The target is the polymerase beta nucleotidyltransferase domain-containing protein from Candidatus Gottesmanbacteria.

Target sequence: MVPISQEKIHDLCKKNDIAFLGVFGSAARDEYKGDSDVDLLVRYARPKGLFEHSGVALAFESLFGRKVDLVTDGALSKYIRTNVYRDLKPLYGKLQS

Starting minibinder sequence: MTLAEVDAEIQRLAEEFYKKFADSDDIAGLKRDGAEVLKKGGALVAPHPALKKDFAIFRYFFPKRVERMVNAIRKANQ

Structure prediction before any mutation:
């Protein structure tokens, strides 16, 4: 588990209209390999533009102190989609809309 | 184009890119079209200094996403 306060995650998600945030990949499996990126799946409560989404990703990089790969469902390729949902651990909100 | 129209057009370019490659194994196409999104996005932003910072942030993240998509295809084909 990334050692970040649940309160800080909650505040950032609330400020950015996030309905769900989850971690997947090596961070979800506690298999950190030094400088591995933190893989995050996000679902917004309200539509976000591409620039707004990129700004949110940068905010999470600042919060975690690590590189972040912040993806929406639309950005998931077939090659990772099943693995993402299998490994997903919620950090904020619920996966159901 | 207005600022809102530029923002919307870059969004459209990226969404088309993700849709095209969601079920694709075409690595060369991924790299080519990923570079084209950045090239077209940069051209759209160039007349609009107010978008310079926003595009720079997008340019920081988008190539990493493309590289992740490429690497996922490579791993699947091993």
């Amino acid at each position: 588990m990334v050692p970040i306060s649940q309160e800080k995650i909650h505040d950032l998600c609330k400020k950015n209209d996030i309905a769900f945030l989850g971690v997947f990949g090596s961070a979800a499996r506690d298999e950190y390999k030094g400088d591995s990126d933190v893989d995050l799946l996000v679902r917004y409560a309200r539509p976000k533009g591409l620039f707004e989404h990129s700004g949110v990703a940068l905010a999470f990089e600042s919060l975690f102190g690590r590189k972040v790969d912040l993806v929406t469902d639309g950005a998931l390729s077939k090659y990772i989609r099943t693995n993402v949902y299998r490994d997903l651990k919620p950090l904020y909100g619920k996966l159901q809309s | 184009m207005t600022l809102a129209e530029v923002d919307a057009e870059i969004q459209r370019l990226a969404e088309e890119f993700y849709k095209k490659f969601a079920d694709s194994d075409d690595i060369a196409g991924l790299k080519r079209d990923g570079a084209e999104v950045l090239k077209k996005g940069g051209a759209l932003v160039a007349p609009h200094p107010a978008l310079k910072k926003d595009f720079a942030i997008f340019r920081y993240f988008f190539p990493k996403r493309v590289e992740r998509m490429v690497n996922a295809i490579r791993k699947a084909n091993q």

Every structure and outcome here comes from calculation, and no affinity has been measured.

## Candidate 1

Binder Phe61, in helix 3, lies against target Ser54, Ala57, Leu58 and Glu61. Binder Asp25 and Ala72 graze target Tyr79, with Ala72 also near Ile80. What follows from p.Asp25Ile, p.Phe61Thr and p.Ala72Tyr?

Prediction: The candidate ranks far worse than the start and cannot be placed reliably on the target. Threonine may be too small to replace the ring, though any of the swaps could be responsible.

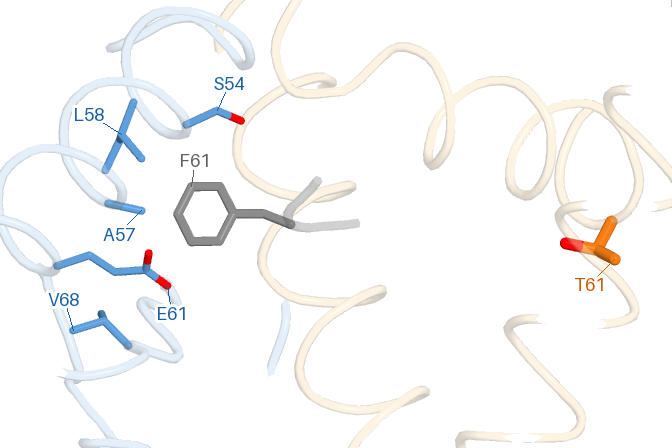
The p.Phe61Thr swap is laid onto the earlier pose near target Ser54, Ala57, Leu58 and Glu61, with the old side chain gray, the new one orange and the target blue. Only one of the repeated predictions is pictured each time, with dashes for its possible hydrogen bonds; the description keeps to bonds found in a majority of the models.

## Candidate 2

In helix 3, binder Lys64 only brushes target Asp37, Glu61 and Lys67, while binder Arg68 forms salt bridges with target Asp37, Asp39 and Asp69. Do p.Lys64Arg and p.Arg68Lys, which keep both charges, matter?

Prediction: The pair ranks better and is carried forward. Arg64 forms a salt bridge with target Glu61, rests against Lys67 and hydrogen-bonds to the Val68 backbone. Binder Lys68 keeps the bridges to Asp37 and Asp39. Arginine's longer reach and broad charged tip at 64 probably outweigh the lost bridge to Asp69.

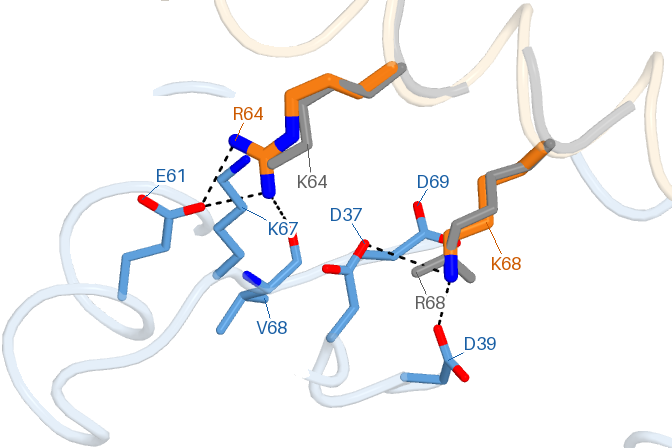
The p.Arg68Lys and p.Lys64Arg swaps appear with target Asp37, Asp39, Glu61 and Asp69.

## Candidate 3

Binder Tyr18 in helix 1 touches target Ala75, the loop backbone at binder Ala22 bonds to that of target Lys78, and binder Ile57 meets target Ser54 and Leu58. How do p.Tyr18Phe, p.Ala22Glu and p.Ile57Val fare?

Prediction: The ranking is about the same, and candidate 2 stays. Phe18 only skims target Gly74, but Val57 keeps isoleucine's partners. Glu22 retains the backbone bond, which needs no particular side chain.

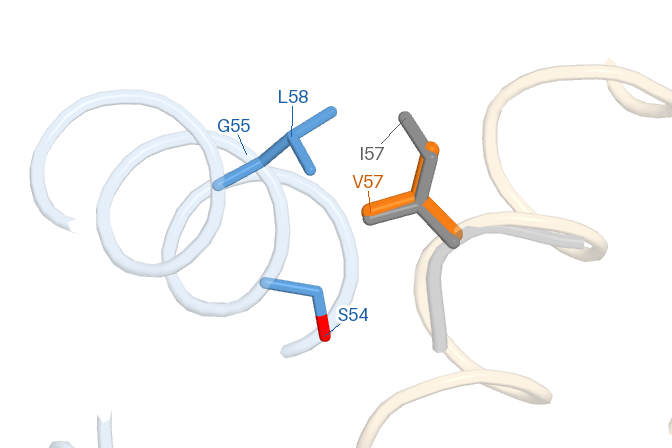
The p.Ile57Val swap is shown beside target Ser54, Gly55 and Leu58.

## Candidate 4

Binder Phe21 has no lasting contact, Asp54 lies against target Phe51, and Arg64 pairs with target Glu61. What comes of p.Phe21Tyr, p.Asp54Met and p.Arg64Trp?

Prediction: The calculation disfavors this candidate. Tyr21 grazes target Ser77 and Met54 still meets Phe51. Trp64 hydrogen-bonds to target Asp37 and touches Lys67 and Asp69, but a neutral ring cannot form the salt bridge, which may be the cost.

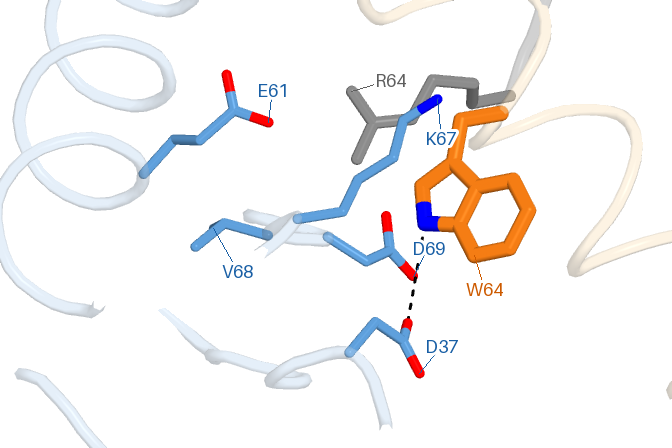
The p.Arg64Trp swap is drawn with target Asp37, Glu61, Lys67 and Asp69.

## Candidate 5

Binder Ser24 and Ala72 sit at the fringe of target Tyr79, and Arg64 bonds to target Glu61 and the Val68 backbone. Where do p.Ser24Asp, p.Arg64Lys and p.Ala72Lys lead?

Prediction: This is a far poorer predicted binder. Asp24 drifts out of contact, Lys72 reaches target Ile80, and Lys64 makes neither of arginine's bonds. As in candidate 2, positive charge alone seems insufficient at 64, although the other swaps may contribute.

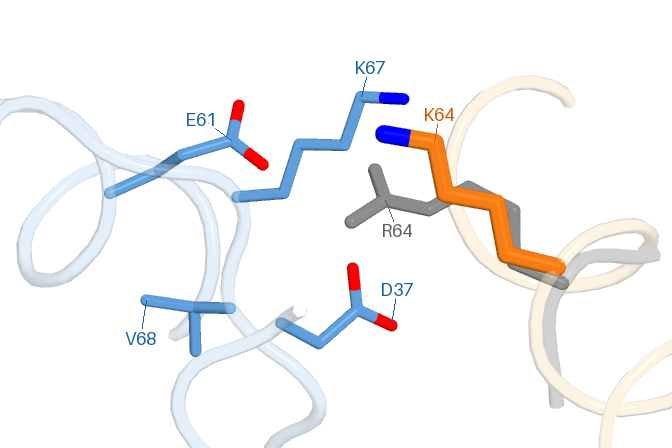
The p.Arg64Lys swap appears near target Asp37, Glu61, Lys67 and Val68.

## Candidate 6

Binder Tyr18 rests on target Ala75, Ile57 on target Ser54 and Leu58, and Arg64 bridges to target Glu61. What is the effect of p.Tyr18Trp, p.Ile57Lys and p.Arg64Val?

Prediction: The result ranks far worse. Trp18 and Lys57 keep the old partners, but Val64 no longer engages the target, and binder Tyr60 also loses target Glu61. Those losses, and perhaps a charge placed beside nonpolar Leu58, are plausible causes.

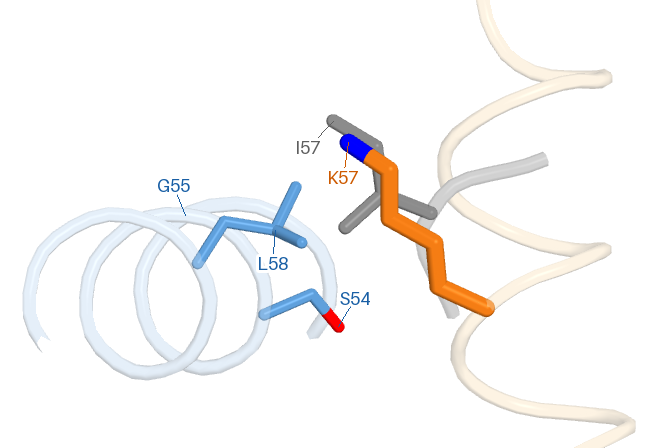
The p.Ile57Lys swap is shown with target Ser54, Gly55 and Leu58.

## Candidate 7

Binder Asp54 adjoins target Phe51, and binder Phe61 covers target Ala57, Leu58 and Glu61. How does the calculation treat p.Asp54Phe with p.Phe61Arg?

Prediction: It disfavors them. Phe54 still meets target Phe51, but binder Phe58 loses that contact. Arg61 touches only target Ala57 and forms no salt bridge with Glu61, suggesting that this spot suits a nonpolar surface more than a charge.

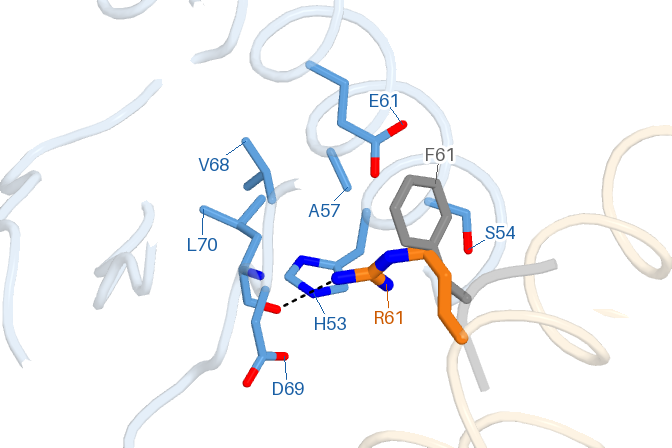
The p.Phe61Arg swap is drawn near target Ser54, Ala57 and Glu61.

## Candidate 8

Along helix 1, binder Ile10 touches target Phe51, Gln11 touches Gly49 and Leu50, and Ala14 touches Leu50. What happens with p.Ile10Thr, p.Gln11Lys and p.Ala14Val?

Prediction: The candidate ranks far better and becomes the best design so far. All three new side chains meet target Leu50, and Lys11 hydrogen-bonds to the Lys48 backbone. Binder Asp7 gains a bond to the Leu50 backbone, and Tyr18 reaches target Gly74. The helix probably fits more snugly around Leu50, though no single swap can be credited.

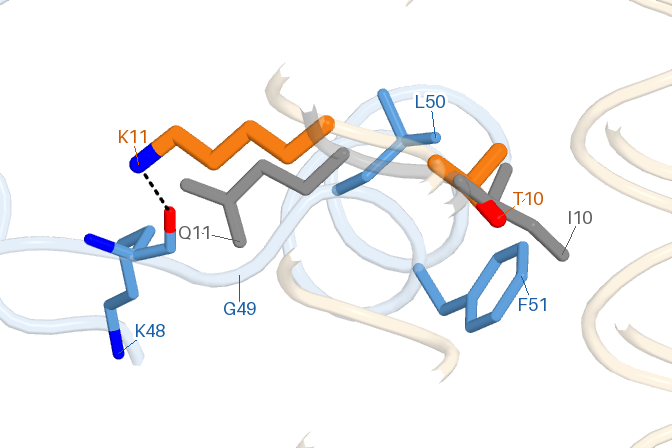
The p.Gln11Lys and p.Ile10Thr swaps appear with target Lys48, Gly49, Leu50 and Phe51.

## Candidate 9

Binder Asp7 contacts target Gly49 through Phe51 and bonds to the Leu50 backbone. Binder Tyr60 hydrogen-bonds to target Glu61, which binder Phe61 also touches. How do p.Asp7Tyr, p.Tyr60Ala and p.Phe61Ile compare?

Prediction: They are strongly disfavored. Tyr7 keeps only target Phe51, Ala60 falls out of reach, and Ile61 makes only glancing contact. Binder Thr10 and Lys11 also leave Leu50, so both helices appear to loosen.

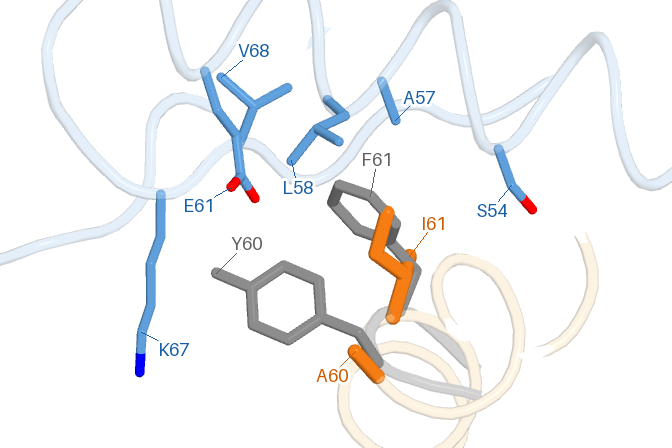
The p.Phe61Ile and p.Tyr60Ala swaps are shown near target Ala57, Leu58 and Glu61.

## Candidate 10

Binder Ile57 and Phe61 flank target Leu58 on a target helix. What do the polar swaps p.Ile57Asn and p.Phe61His do here?

Prediction: They give a much poorer predicted binder. Asn57 only skims target Ser54 and Leu58. His61 hydrogen-bonds to target Glu61 but leaves Leu58, and binder Arg64 loses its salt bridge. The new hydrogen bond apparently cannot repay those losses.

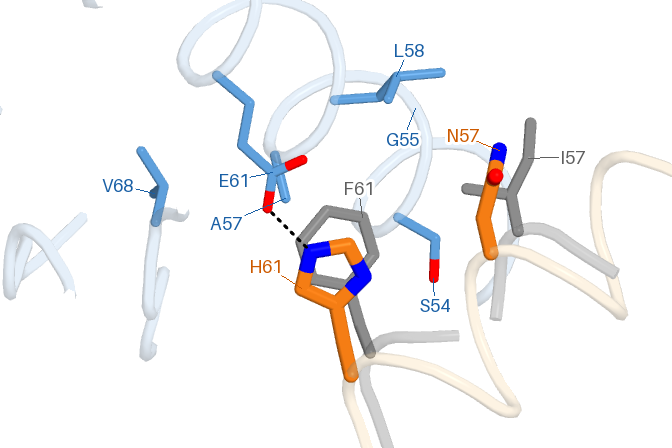
The p.Phe61His and p.Ile57Asn swaps appear beside target Ser54, Ala57, Leu58 and Glu61.

## Candidate 11

Binder Ala22 makes a backbone bond with target Lys78, and Phe61 spans target Ala57, Leu58 and Glu61. What results from p.Ala22Thr and p.Phe61Met?

Prediction: This pair ranks far worse. Thr22 adds contacts with target Ala75 and Leu76, and Met61 keeps the ring's partners, but binder Tyr60 loses target Glu61. A flexible chain may support its neighbor less well than a ring, though the contacts hardly explain so large a drop.

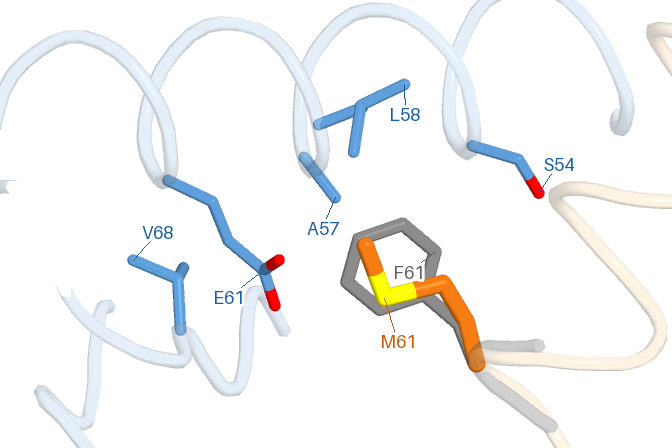
The p.Phe61Met swap is drawn with target Ser54, Ala57, Leu58 and Glu61.

## Candidate 12

Target Tyr79 is grazed by binder Ser24 and met more fully by Ala76, while binder Tyr60 bonds to target Glu61. How do p.Ser24Phe, p.Tyr60Glu and p.Ala76Leu rank?

Prediction: They rank far worse. The larger Phe24 and Leu76 find no new partners, and binder Ile73 loses Tyr79, though Asp23 gains a salt bridge with target Lys78. Glu60 loses contact, possibly repelled by the like charge of target Glu61.

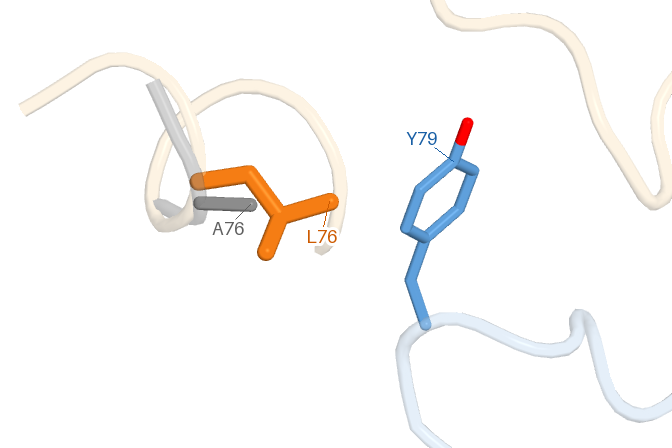
The p.Ala76Leu swap is shown next to target Tyr79.

## Candidate 13

Binder Lys39 in helix 2, and Pro63 and Val70 in helix 3, have no lasting contact with the target. What do p.Lys39Arg, p.Pro63Glu and p.Val70Ala bring?

Prediction: The calculation favors them, making this the best design so far. None of the new residues engages the target, but binder Arg64 adds a salt bridge with target Asp37. Replacing proline may steady the helix beside Arg64, though the swaps were not tested separately.

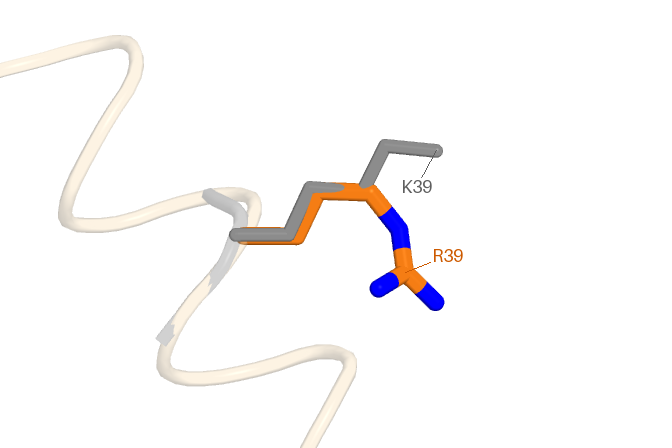
The p.Lys39Arg swap is shown with no target residue near enough to draw.

## Candidate 14

Binder Phe58 lies against target Leu50 and Phe51, Lys68 pairs with target Asp37 and Asp39, and Ala76 meets target Tyr79. What follows from p.Phe58Tyr, p.Lys68Arg and p.Ala76Ile?

Prediction: This is a poorer predicted binder. All the old partners remain, and Arg68 even regains the bridge to target Asp69, so the contacts do not explain the result. Tyrosine's hydroxyl might sit badly in a nonpolar patch.

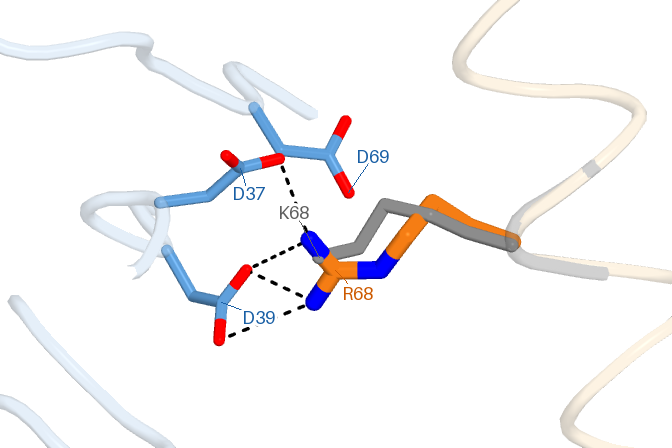
The p.Lys68Arg swap appears with target Asp37, Asp39 and Asp69.

## Candidate 15

Binder Ile57 touches target Ser54 and Leu58, and Phe61 touches Ala57, Leu58 and Glu61. What happens when p.Ile57Trp and p.Phe61Ile move the aromatic ring one turn along the helix?

Prediction: The candidate is strongly disfavored. Trp57 keeps only target Leu58 and Ile61 only Ala57, although binder Tyr60 now reaches Leu58. Bulk at 57 does not seem to substitute for the ring at 61.

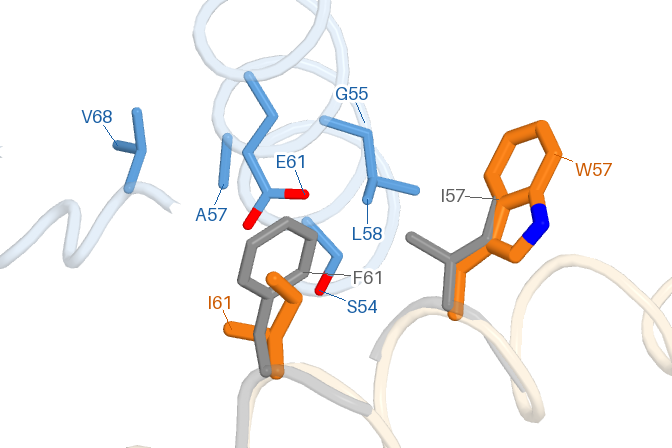
The p.Phe61Ile and p.Ile57Trp swaps are drawn near target Ser54, Ala57, Leu58 and Glu61.

## Candidate 16

Binder Asp25 brushes target Tyr79, Phe58 meets target Leu50 and Phe51, and Phe61 covers target Ala57, Leu58 and Glu61. How do p.Asp25Ser, p.Phe58Met and p.Phe61Trp fare?

Prediction: Together they rank far worse. Ser25 and Met58 keep the old partners, but Trp61 shifts toward target Ser54, leaving Leu58 and Glu61. Binder Asp7 ends up near the like-charged target Glu52. The larger ring may disturb the fit.

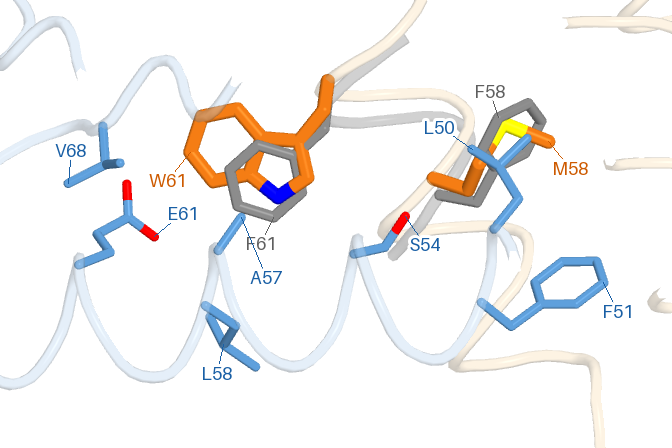
The p.Phe61Trp and p.Phe58Met swaps appear with target Leu50, Phe51, Ser54, Ala57 and Leu58.

## Candidate 17

Binder Ile57 and Phe61 share target Leu58, and binder Ile73 rests on target Tyr79. What comes of p.Ile57Val, p.Phe61Val and p.Ile73Met?

Prediction: The calculation disfavors the set. Val57 and Met73 keep the old partners, but Val61 misses target Leu58 and Glu61, and binder Arg64 loses its bond to the Val68 backbone. Since Val57 was tolerated in candidate 3, the smaller residue at 61 is the likelier cause.

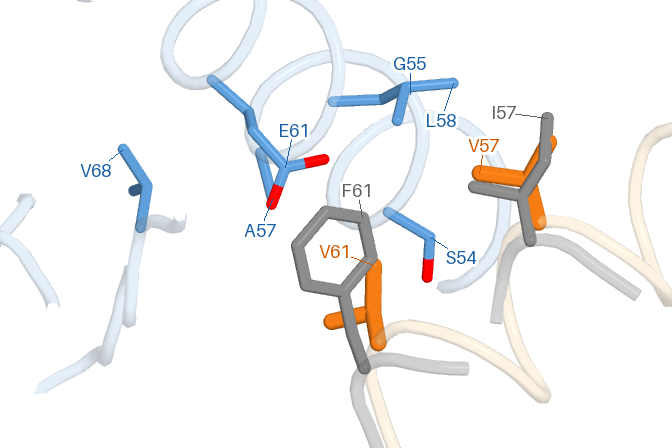
The p.Phe61Val and p.Ile57Val swaps are shown beside target Ser54, Ala57, Leu58 and Glu61.

## Candidate 18

Binder Asp54 and Phe58 both contact target Phe51. Binder Arg65 forms a salt bridge with target Asp69, touches Val71 and bonds to the Ala75 backbone. What is the effect of p.Asp54Ser, p.Phe58Ile and p.Arg65Lys?

Prediction: The result is a far poorer predicted binder. Ser54 and Ile58 keep the old partners, but Lys65 loses all of arginine's, and helix 1 gives up contacts with target Lys48, Leu50 and Gly74. Lysine probably cannot span the same groups.

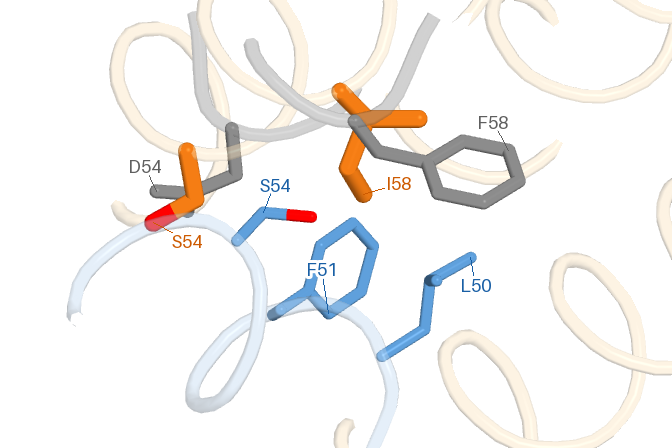
The p.Phe58Ile and p.Asp54Ser swaps appear with target Leu50, Phe51 and Ser54.

## What the predictions favor

The best design overall is candidate 13, which also carries the swaps of candidates 2 and 8. It ranks far better than the start, and its interface is modelled with confidence.

Final sequence: MTLAEVDAETKRLVEEFYKKFADSDDIAGLKRDGAEVLRKGGALVAPHPALKKDFAIFRYFFERRVEKMANAIRKANQ

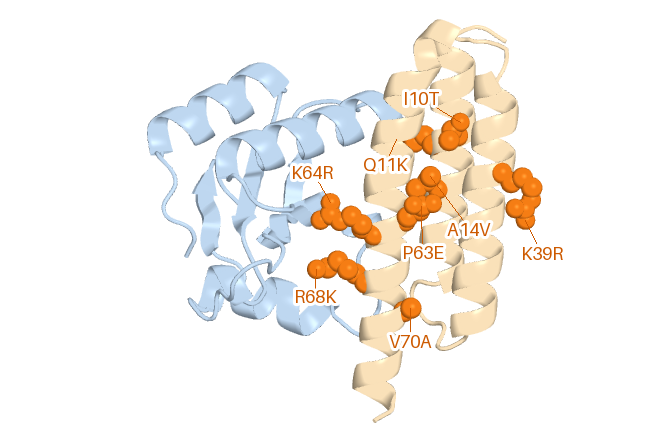
The whole final complex shows the target in pale blue and the binder in pale orange, with side chains that differ from the start as orange spheres.

The predictions favor close cover of target Leu50 and Phe51, supplied by binder Thr10, Lys11 and Val14 in helix 1 and Leu51, Phe55 and Phe58 in helix 3. Binder Asp7 and Lys11 add hydrogen bonds to the nearby target backbone.

Against target Leu58 and Glu61, they favor a branched nonpolar residue at binder position 57, tyrosine at 60 and phenylalanine at 61. Every candidate that replaces Phe61 ranks worse, though each also carries other swaps.

The target's acidic Asp37, Asp39, Glu61 and Asp69 are best met by binder arginines at 64 and 65, with lysine sufficient at 68. At the edge, binder residues 22 to 24 bond through their backbone to target Lys78 and Tyr79, while Ile73 and Ala76 rest on Tyr79.

The calculations argue against trading either arginine for lysine, putting polar side chains against target Leu58, or placing an acid beside target Glu61. Extra bulk near target Tyr79 shows no benefit in the combinations tried.